Engineer: The target is a VRR-NUC domain containing protein from an uncultured Caudovirales phage.

Target sequence: MLESSFATQIEHLLDLFGWRWCHYQPAIRQSGTWATPLKGSRGLPDYTATRDGRLVFAEIKGDNGRLSRDQKDWLDLLENTAAEVYVWYPYDLERVKETLR

Starting nanobody, numbered sequentially along the chain: QVQLQESGGGLVQAGGSLRLSCAVSGITKPFKTMYWYRQAPGKQRELVAIIFSKDITNYADSAKGRFTISRDNTKNTVYLQMDNLKPEDTAVYYCNALRALGEYWGQGTQVTVSS

Analyst: All structures and outcomes here are computed predictions of binding, not measurements.

Engineer: The first round changes the binder's lysine 29 to arginine, in CDR1. The lysine hydrogen-bonds to target Asn80. What happens?

Analyst: The ranking holds level, so lysine stays. Arginine makes the same contacts, apparently adding nothing.

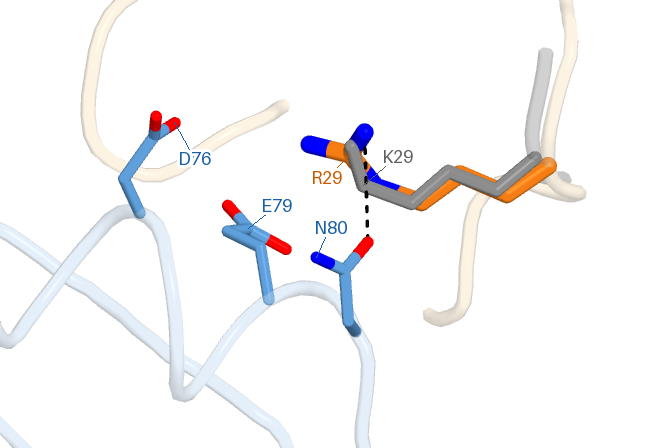
Lysine 29 to arginine near target Asp76, Glu79 and Asn80, with the old side chain gray, the new one orange and target residues blue. Only one of the repeated predictions is pictured each time, with dashes for its possible hydrogen bonds; the discussion ignores those that don't recur across predictions.

Engineer: What about phenylalanine 52 to arginine, in CDR2? The ring lies against target Arg54, Glu84 and Thr99.

Analyst: That ranks worse and is dropped. It puts a positive charge beside target Arg54, probably causing repulsion, and binder Asn58 loses its hydrogen bond to the target's Arg101 backbone.

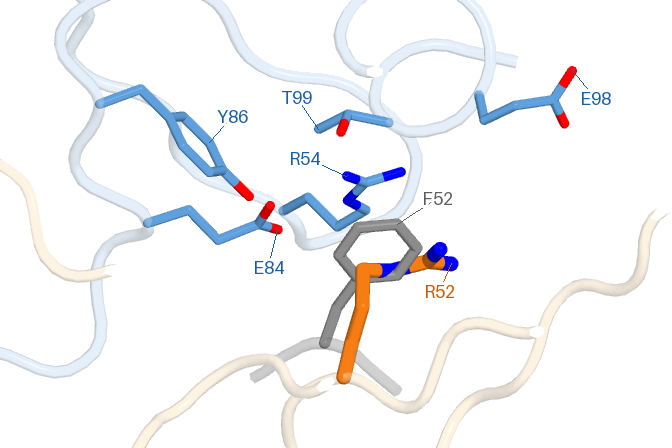
Phenylalanine 52 to arginine near target Arg54, Glu84 and Thr99.

Engineer: And phenylalanine 52 to alanine, at that same patch?

Analyst: The modelled interface improves, and this becomes the working design. Alanine only grazes the target, but binder Ser53 now hydrogen-bonds to target Glu84, and binder Ile50 reaches target Thr99. Removing the ring may let the loop settle closer.

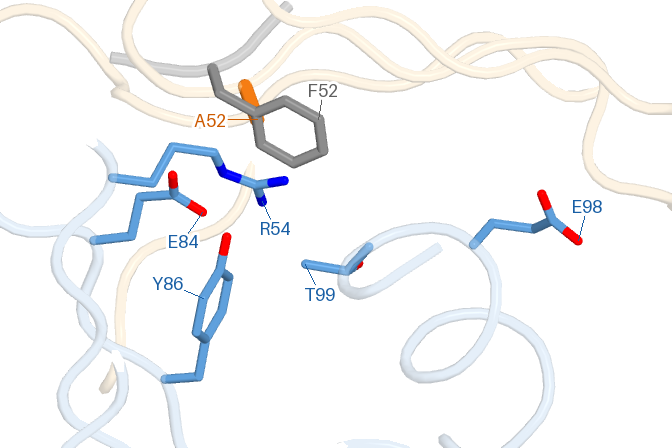
Phenylalanine 52 to alanine near target Arg54, Glu84 and Thr99.

Engineer: Next is lysine 32 to arginine, in CDR1. The lysine forms a salt bridge with target Glu79 and hydrogen-bonds to the backbone of Glu79, Thr81 and Ala83.

Analyst: It ranks about the same and isn't kept. Of those bonds, arginine retains only the one to Thr81. Binder Lys29 gains salt bridges to target Asp76 and Glu79, which may compensate.

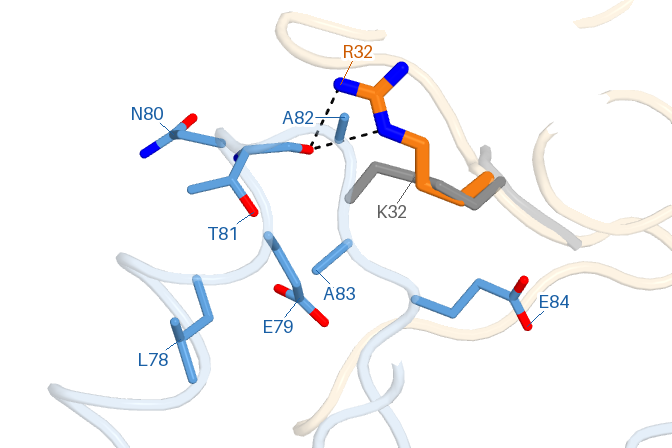
Lysine 32 to arginine near target Glu79, Thr81, Ala82 and Ala83.

Engineer: How does lysine 54 to glutamine fare? This CDR2 residue rests on target Gly53.

Analyst: The model sees no real difference, so lysine remains. Glutamine touches the same glycine, suggesting the charge matters little here.

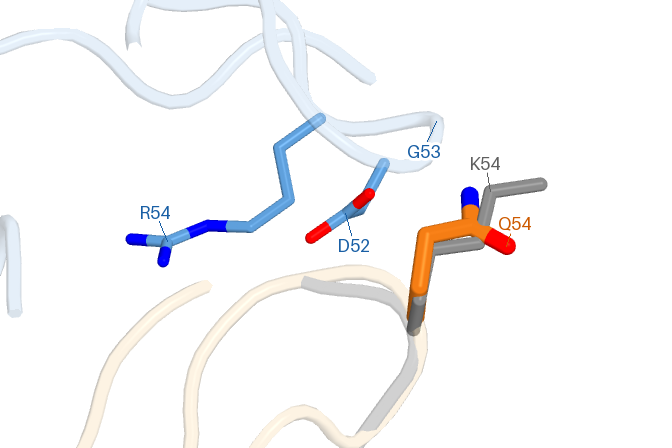
Lysine 54 to glutamine near target Asp52, Gly53 and Arg54.

Engineer: This round pairs tyrosine 35 to phenylalanine with alanine 100 to isoleucine. In CDR1, Tyr35 touches target Arg95 and hydrogen-bonds to Thr99. In CDR3, Ala100 meets target Leu75 and Val85, and its backbone bonds to Glu79.

Analyst: The pair is less likely to bind, by the model, and is discarded. Phenylalanine lacks the hydroxyl that bonded to Thr99. Isoleucine loses Val85 and the backbone bond, and target Glu79 trades its salt bridge from binder Lys32 to Arg99. Either replacement could be responsible.

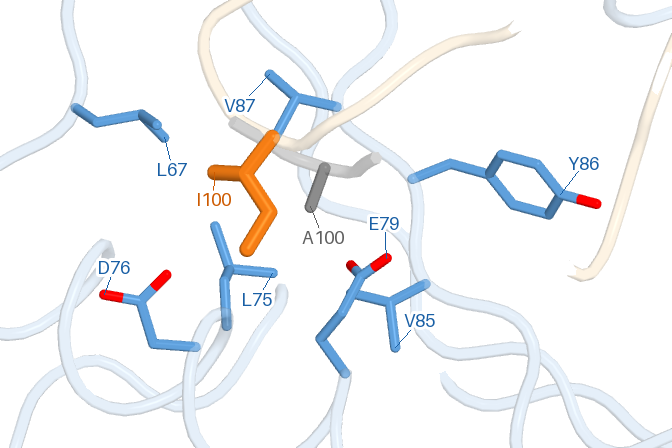
Alanine 100 to isoleucine near target Leu75, Glu79 and Val85.

Engineer: What of glutamate 103 to tryptophan, in CDR3? The glutamate makes a salt bridge with target Arg95.

Analyst: The interface deteriorates in the model, so glutamate stays. Tryptophan leans on Arg95 without pairing with its charge. Binder Asn96 and Leu98 lose that arginine too, and binder Tyr35 loses its hydrogen bond, so the large ring may disturb its neighbors.

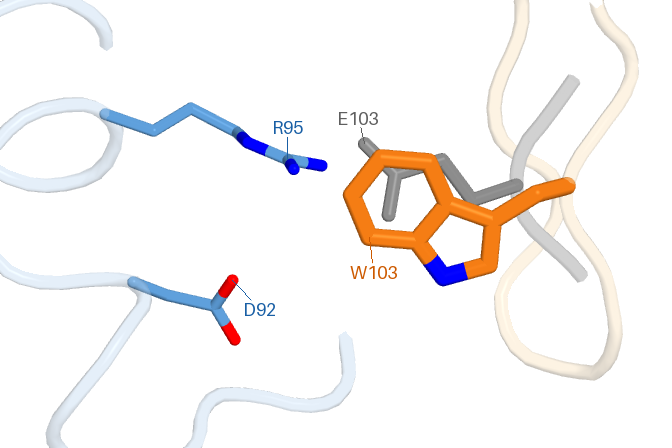
Glutamate 103 to tryptophan near target Asp92 and Arg95.

Engineer: Then comes threonine 33 to leucine, in CDR1. The threonine hydrogen-bonds to target Tyr86.

Analyst: It ranks worse and is set aside. Leucine touches target Glu84 and Tyr86 without that bond, while binder Tyr35 and Leu98 lose contacts with target Thr99 and Arg95, respectively. The longer side chain may crowd the site.

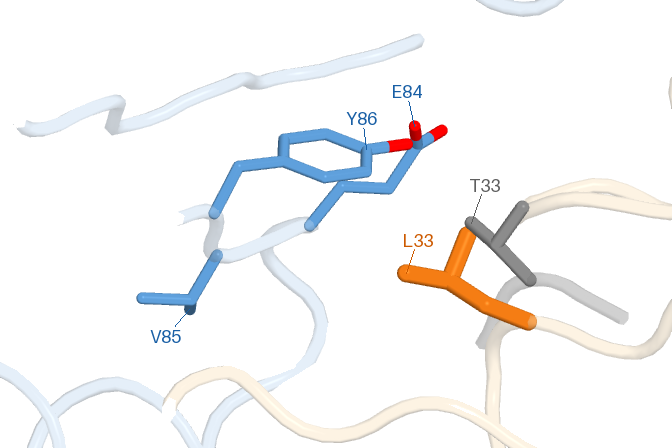
Threonine 33 to leucine near target Glu84, Val85 and Tyr86.

Engineer: And isoleucine 50 to valine, in CDR2? The isoleucine sits against target Glu98 and Thr99.

Analyst: By the model, this is more likely to bind, and it becomes the working design. Valine keeps only Glu98, and binder Lys64 comes near the like-charged target Arg101. These contacts don't explain the gain.

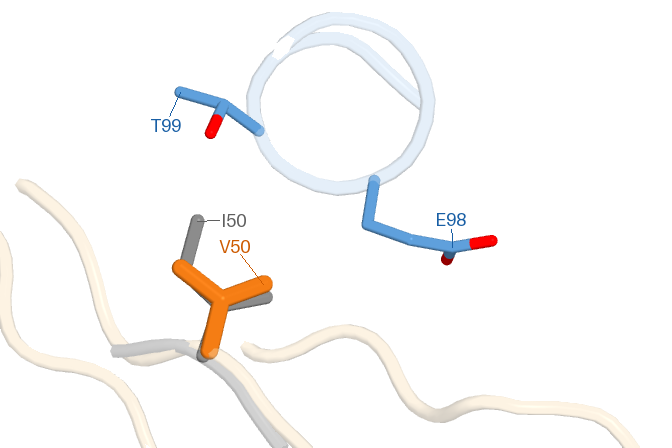
Isoleucine 50 to valine near target Glu98 and Thr99.

Engineer: Lysine 29 to arginine returns on this new background, where the lysine only brushes target Asn80. What now?

Analyst: Again the ranking is essentially unchanged, and lysine stays. Arginine hydrogen-bonds to the Asn80 backbone, but that contact seems to count for little.

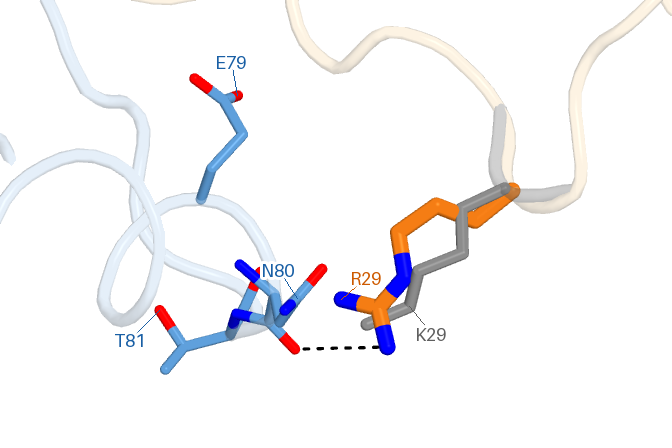
Lysine 29 to arginine near target Glu79, Asn80 and Thr81.

Engineer: What about leucine 98 to phenylalanine together with glutamate 103 to serine, both in CDR3? The leucine contacts target Tyr86 and Arg95, and the glutamate pairs with Arg95.

Analyst: They come out about even with the working design, and neither is kept. Phenylalanine holds both contacts, while serine makes no lasting one. Either the salt bridge is dispensable or the ring offsets its loss.

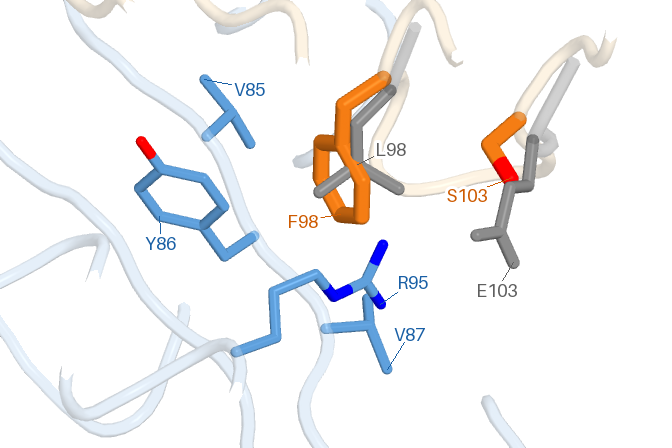
Leucine 98 to phenylalanine and glutamate 103 to serine near target Tyr86 and Arg95.

Engineer: Next is alanine 52 to tyrosine. The alanine just skims target Arg54 and Glu84.

Analyst: This ranks far worse, so alanine remains. Tyrosine contacts both and hydrogen-bonds to the backbone of target Glu98 and Thr99. However, binder Asn58 loses target Glu98 and Arg101, and binder Lys54 loses target Gly53. Bulk here probably displaces the rest of CDR2.

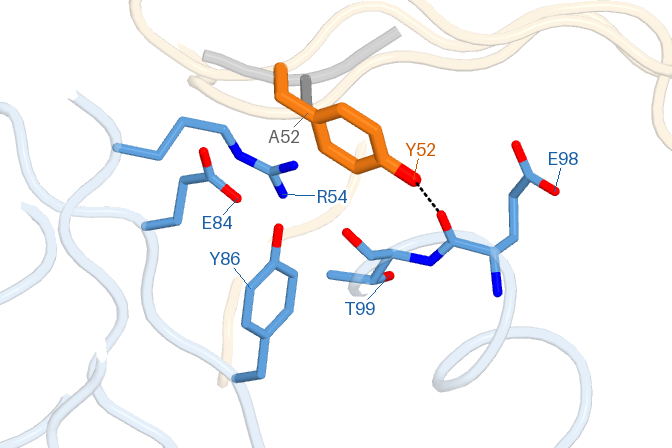
Alanine 52 to tyrosine near target Arg54, Glu84, Glu98 and Thr99.

Engineer: How about lysine 32 to aspartate? The lysine still has its salt bridge to target Glu79 and its backbone partners there.

Analyst: The modelled interface deteriorates sharply, and the replacement is rejected. Those bonds vanish, and a negative charge faces Glu79. Since arginine is tolerated, this site, where a target helix ends and exposes backbone carbonyls, likely favors a positive charge.

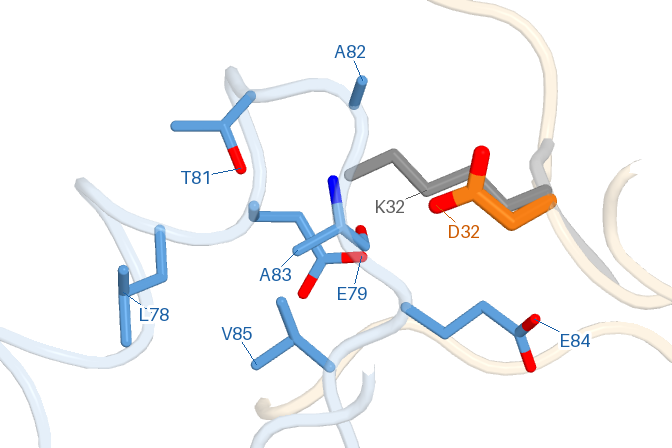
Lysine 32 to aspartate near target Glu79, Thr81, Ala83 and Glu84.

Engineer: And threonine 33 to serine, at the hydrogen bond to target Tyr86?

Analyst: The ranking hardly moves, and threonine stays. Serine preserves the bond, so the methyl group appears optional.

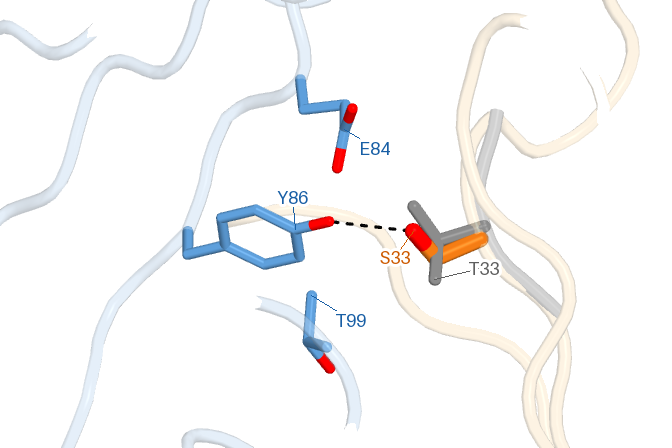
Threonine 33 to serine near target Glu84, Tyr86 and Thr99.

Engineer: This round combines isoleucine 56 to tryptophan, in CDR2, with leucine 98 to tyrosine. The isoleucine touches target Arg54, and the leucine touches target Tyr86 and Arg95.

Analyst: Together they rank better, and both enter the working design. Tryptophan spreads across target Arg54, Thr99 and Arg101. Tyrosine keeps leucine's contacts and adds a hydrogen bond to the target's Val87 backbone. Aromatic rings often stack well against arginine, which may help, but neither replacement can be credited alone.

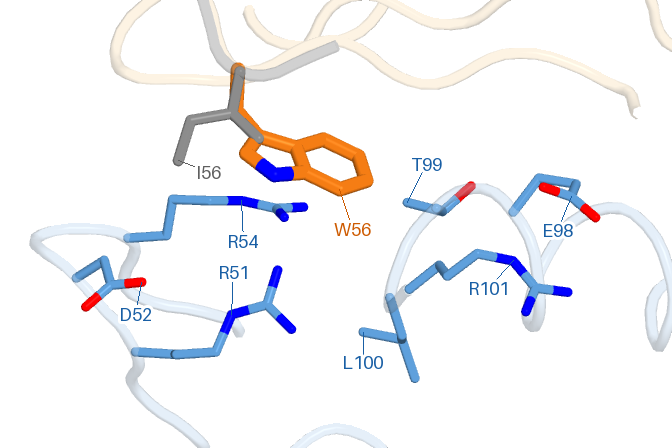
Isoleucine 56 to tryptophan near target Arg54, Thr99 and Arg101.

Engineer: What does tyrosine 35 to asparagine do? The tyrosine lies along target Arg95 and hydrogen-bonds to Thr99.

Analyst: It makes binding less likely, by the model, so tyrosine is retained. Asparagine seems too short to hold either partner, and binder Leu47 also loses target Arg95.

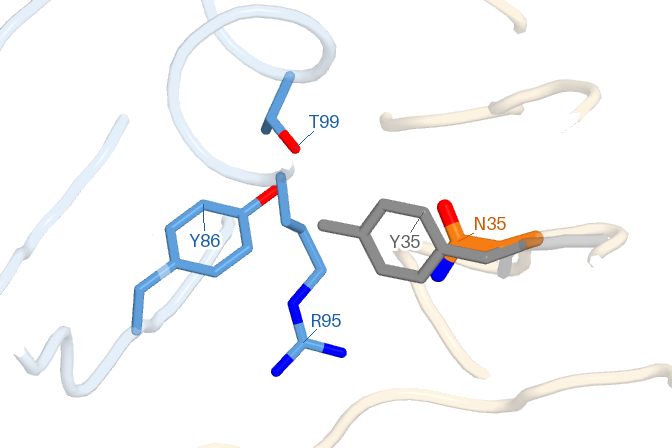
Tyrosine 35 to asparagine near target Tyr86, Arg95 and Thr99.

Engineer: And threonine 33 to valine? The threonine both touches and hydrogen-bonds to target Tyr86.

Analyst: The two rank about equally, and threonine stays. Valine contacts target Glu84 and Tyr86 without the hydrogen bond. With serine also tolerated and leucine worse, size seems to matter more than the hydroxyl.

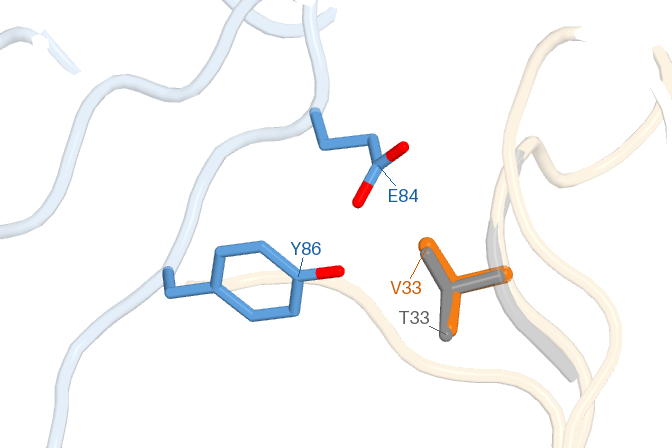
Threonine 33 to valine near target Glu84 and Tyr86.

Engineer: Which design is best overall?

Analyst: The one carrying isoleucine 50 to valine, phenylalanine 52 to alanine, isoleucine 56 to tryptophan and leucine 98 to tyrosine. It ranks far better than the start, with a confidently predicted interface.

Final sequence: QVQLQESGGGLVQAGGSLRLSCAVSGITKPFKTMYWYRQAPGKQRELVAVIASKDWTNYADSAKGRFTISRDNTKNTVYLQMDNLKPEDTAVYYCNAYRALGEYWGQGTQVTVSS

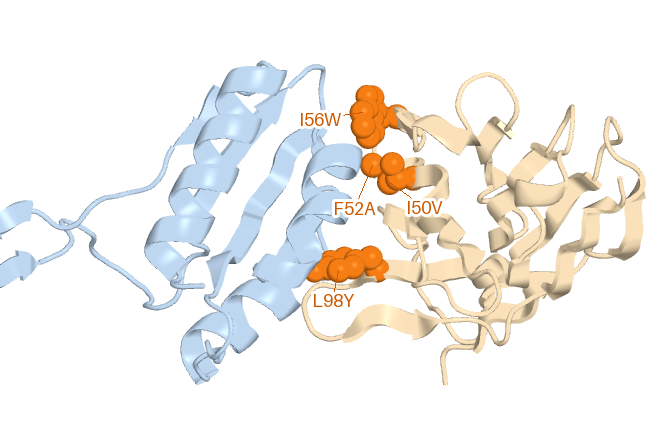
The whole final complex, with the target pale blue, the binder pale orange and side chains that differ from the start as orange spheres.

Engineer: So what does this target want from a binder?

Analyst: The predictions favor a positive side chain at binder position 32, facing target Glu79 and the nearby backbone. Around target Tyr86, Arg95 and Thr99, they favor a small residue at 33 and tyrosine at 35. Binder Tyr37 and Glu103 also engage target Arg95, though the salt bridge may not be essential.

In CDR2, they favor valine at 50 and alanine at 52, with binder Ser53 and Asn58 bonding to target Glu84 and Glu98, respectively. Tryptophan at 56 and tyrosine at 98, each beside target arginine, are favored as a pair. Positions 29 and 54 seem tolerant.

They argue against a negative charge at 32, large side chains at 52, leucine at 33, asparagine at 35, tryptophan at 103, and phenylalanine at 35 combined with isoleucine at 100. New contacts can be a poor trade when neighboring residues lose theirs.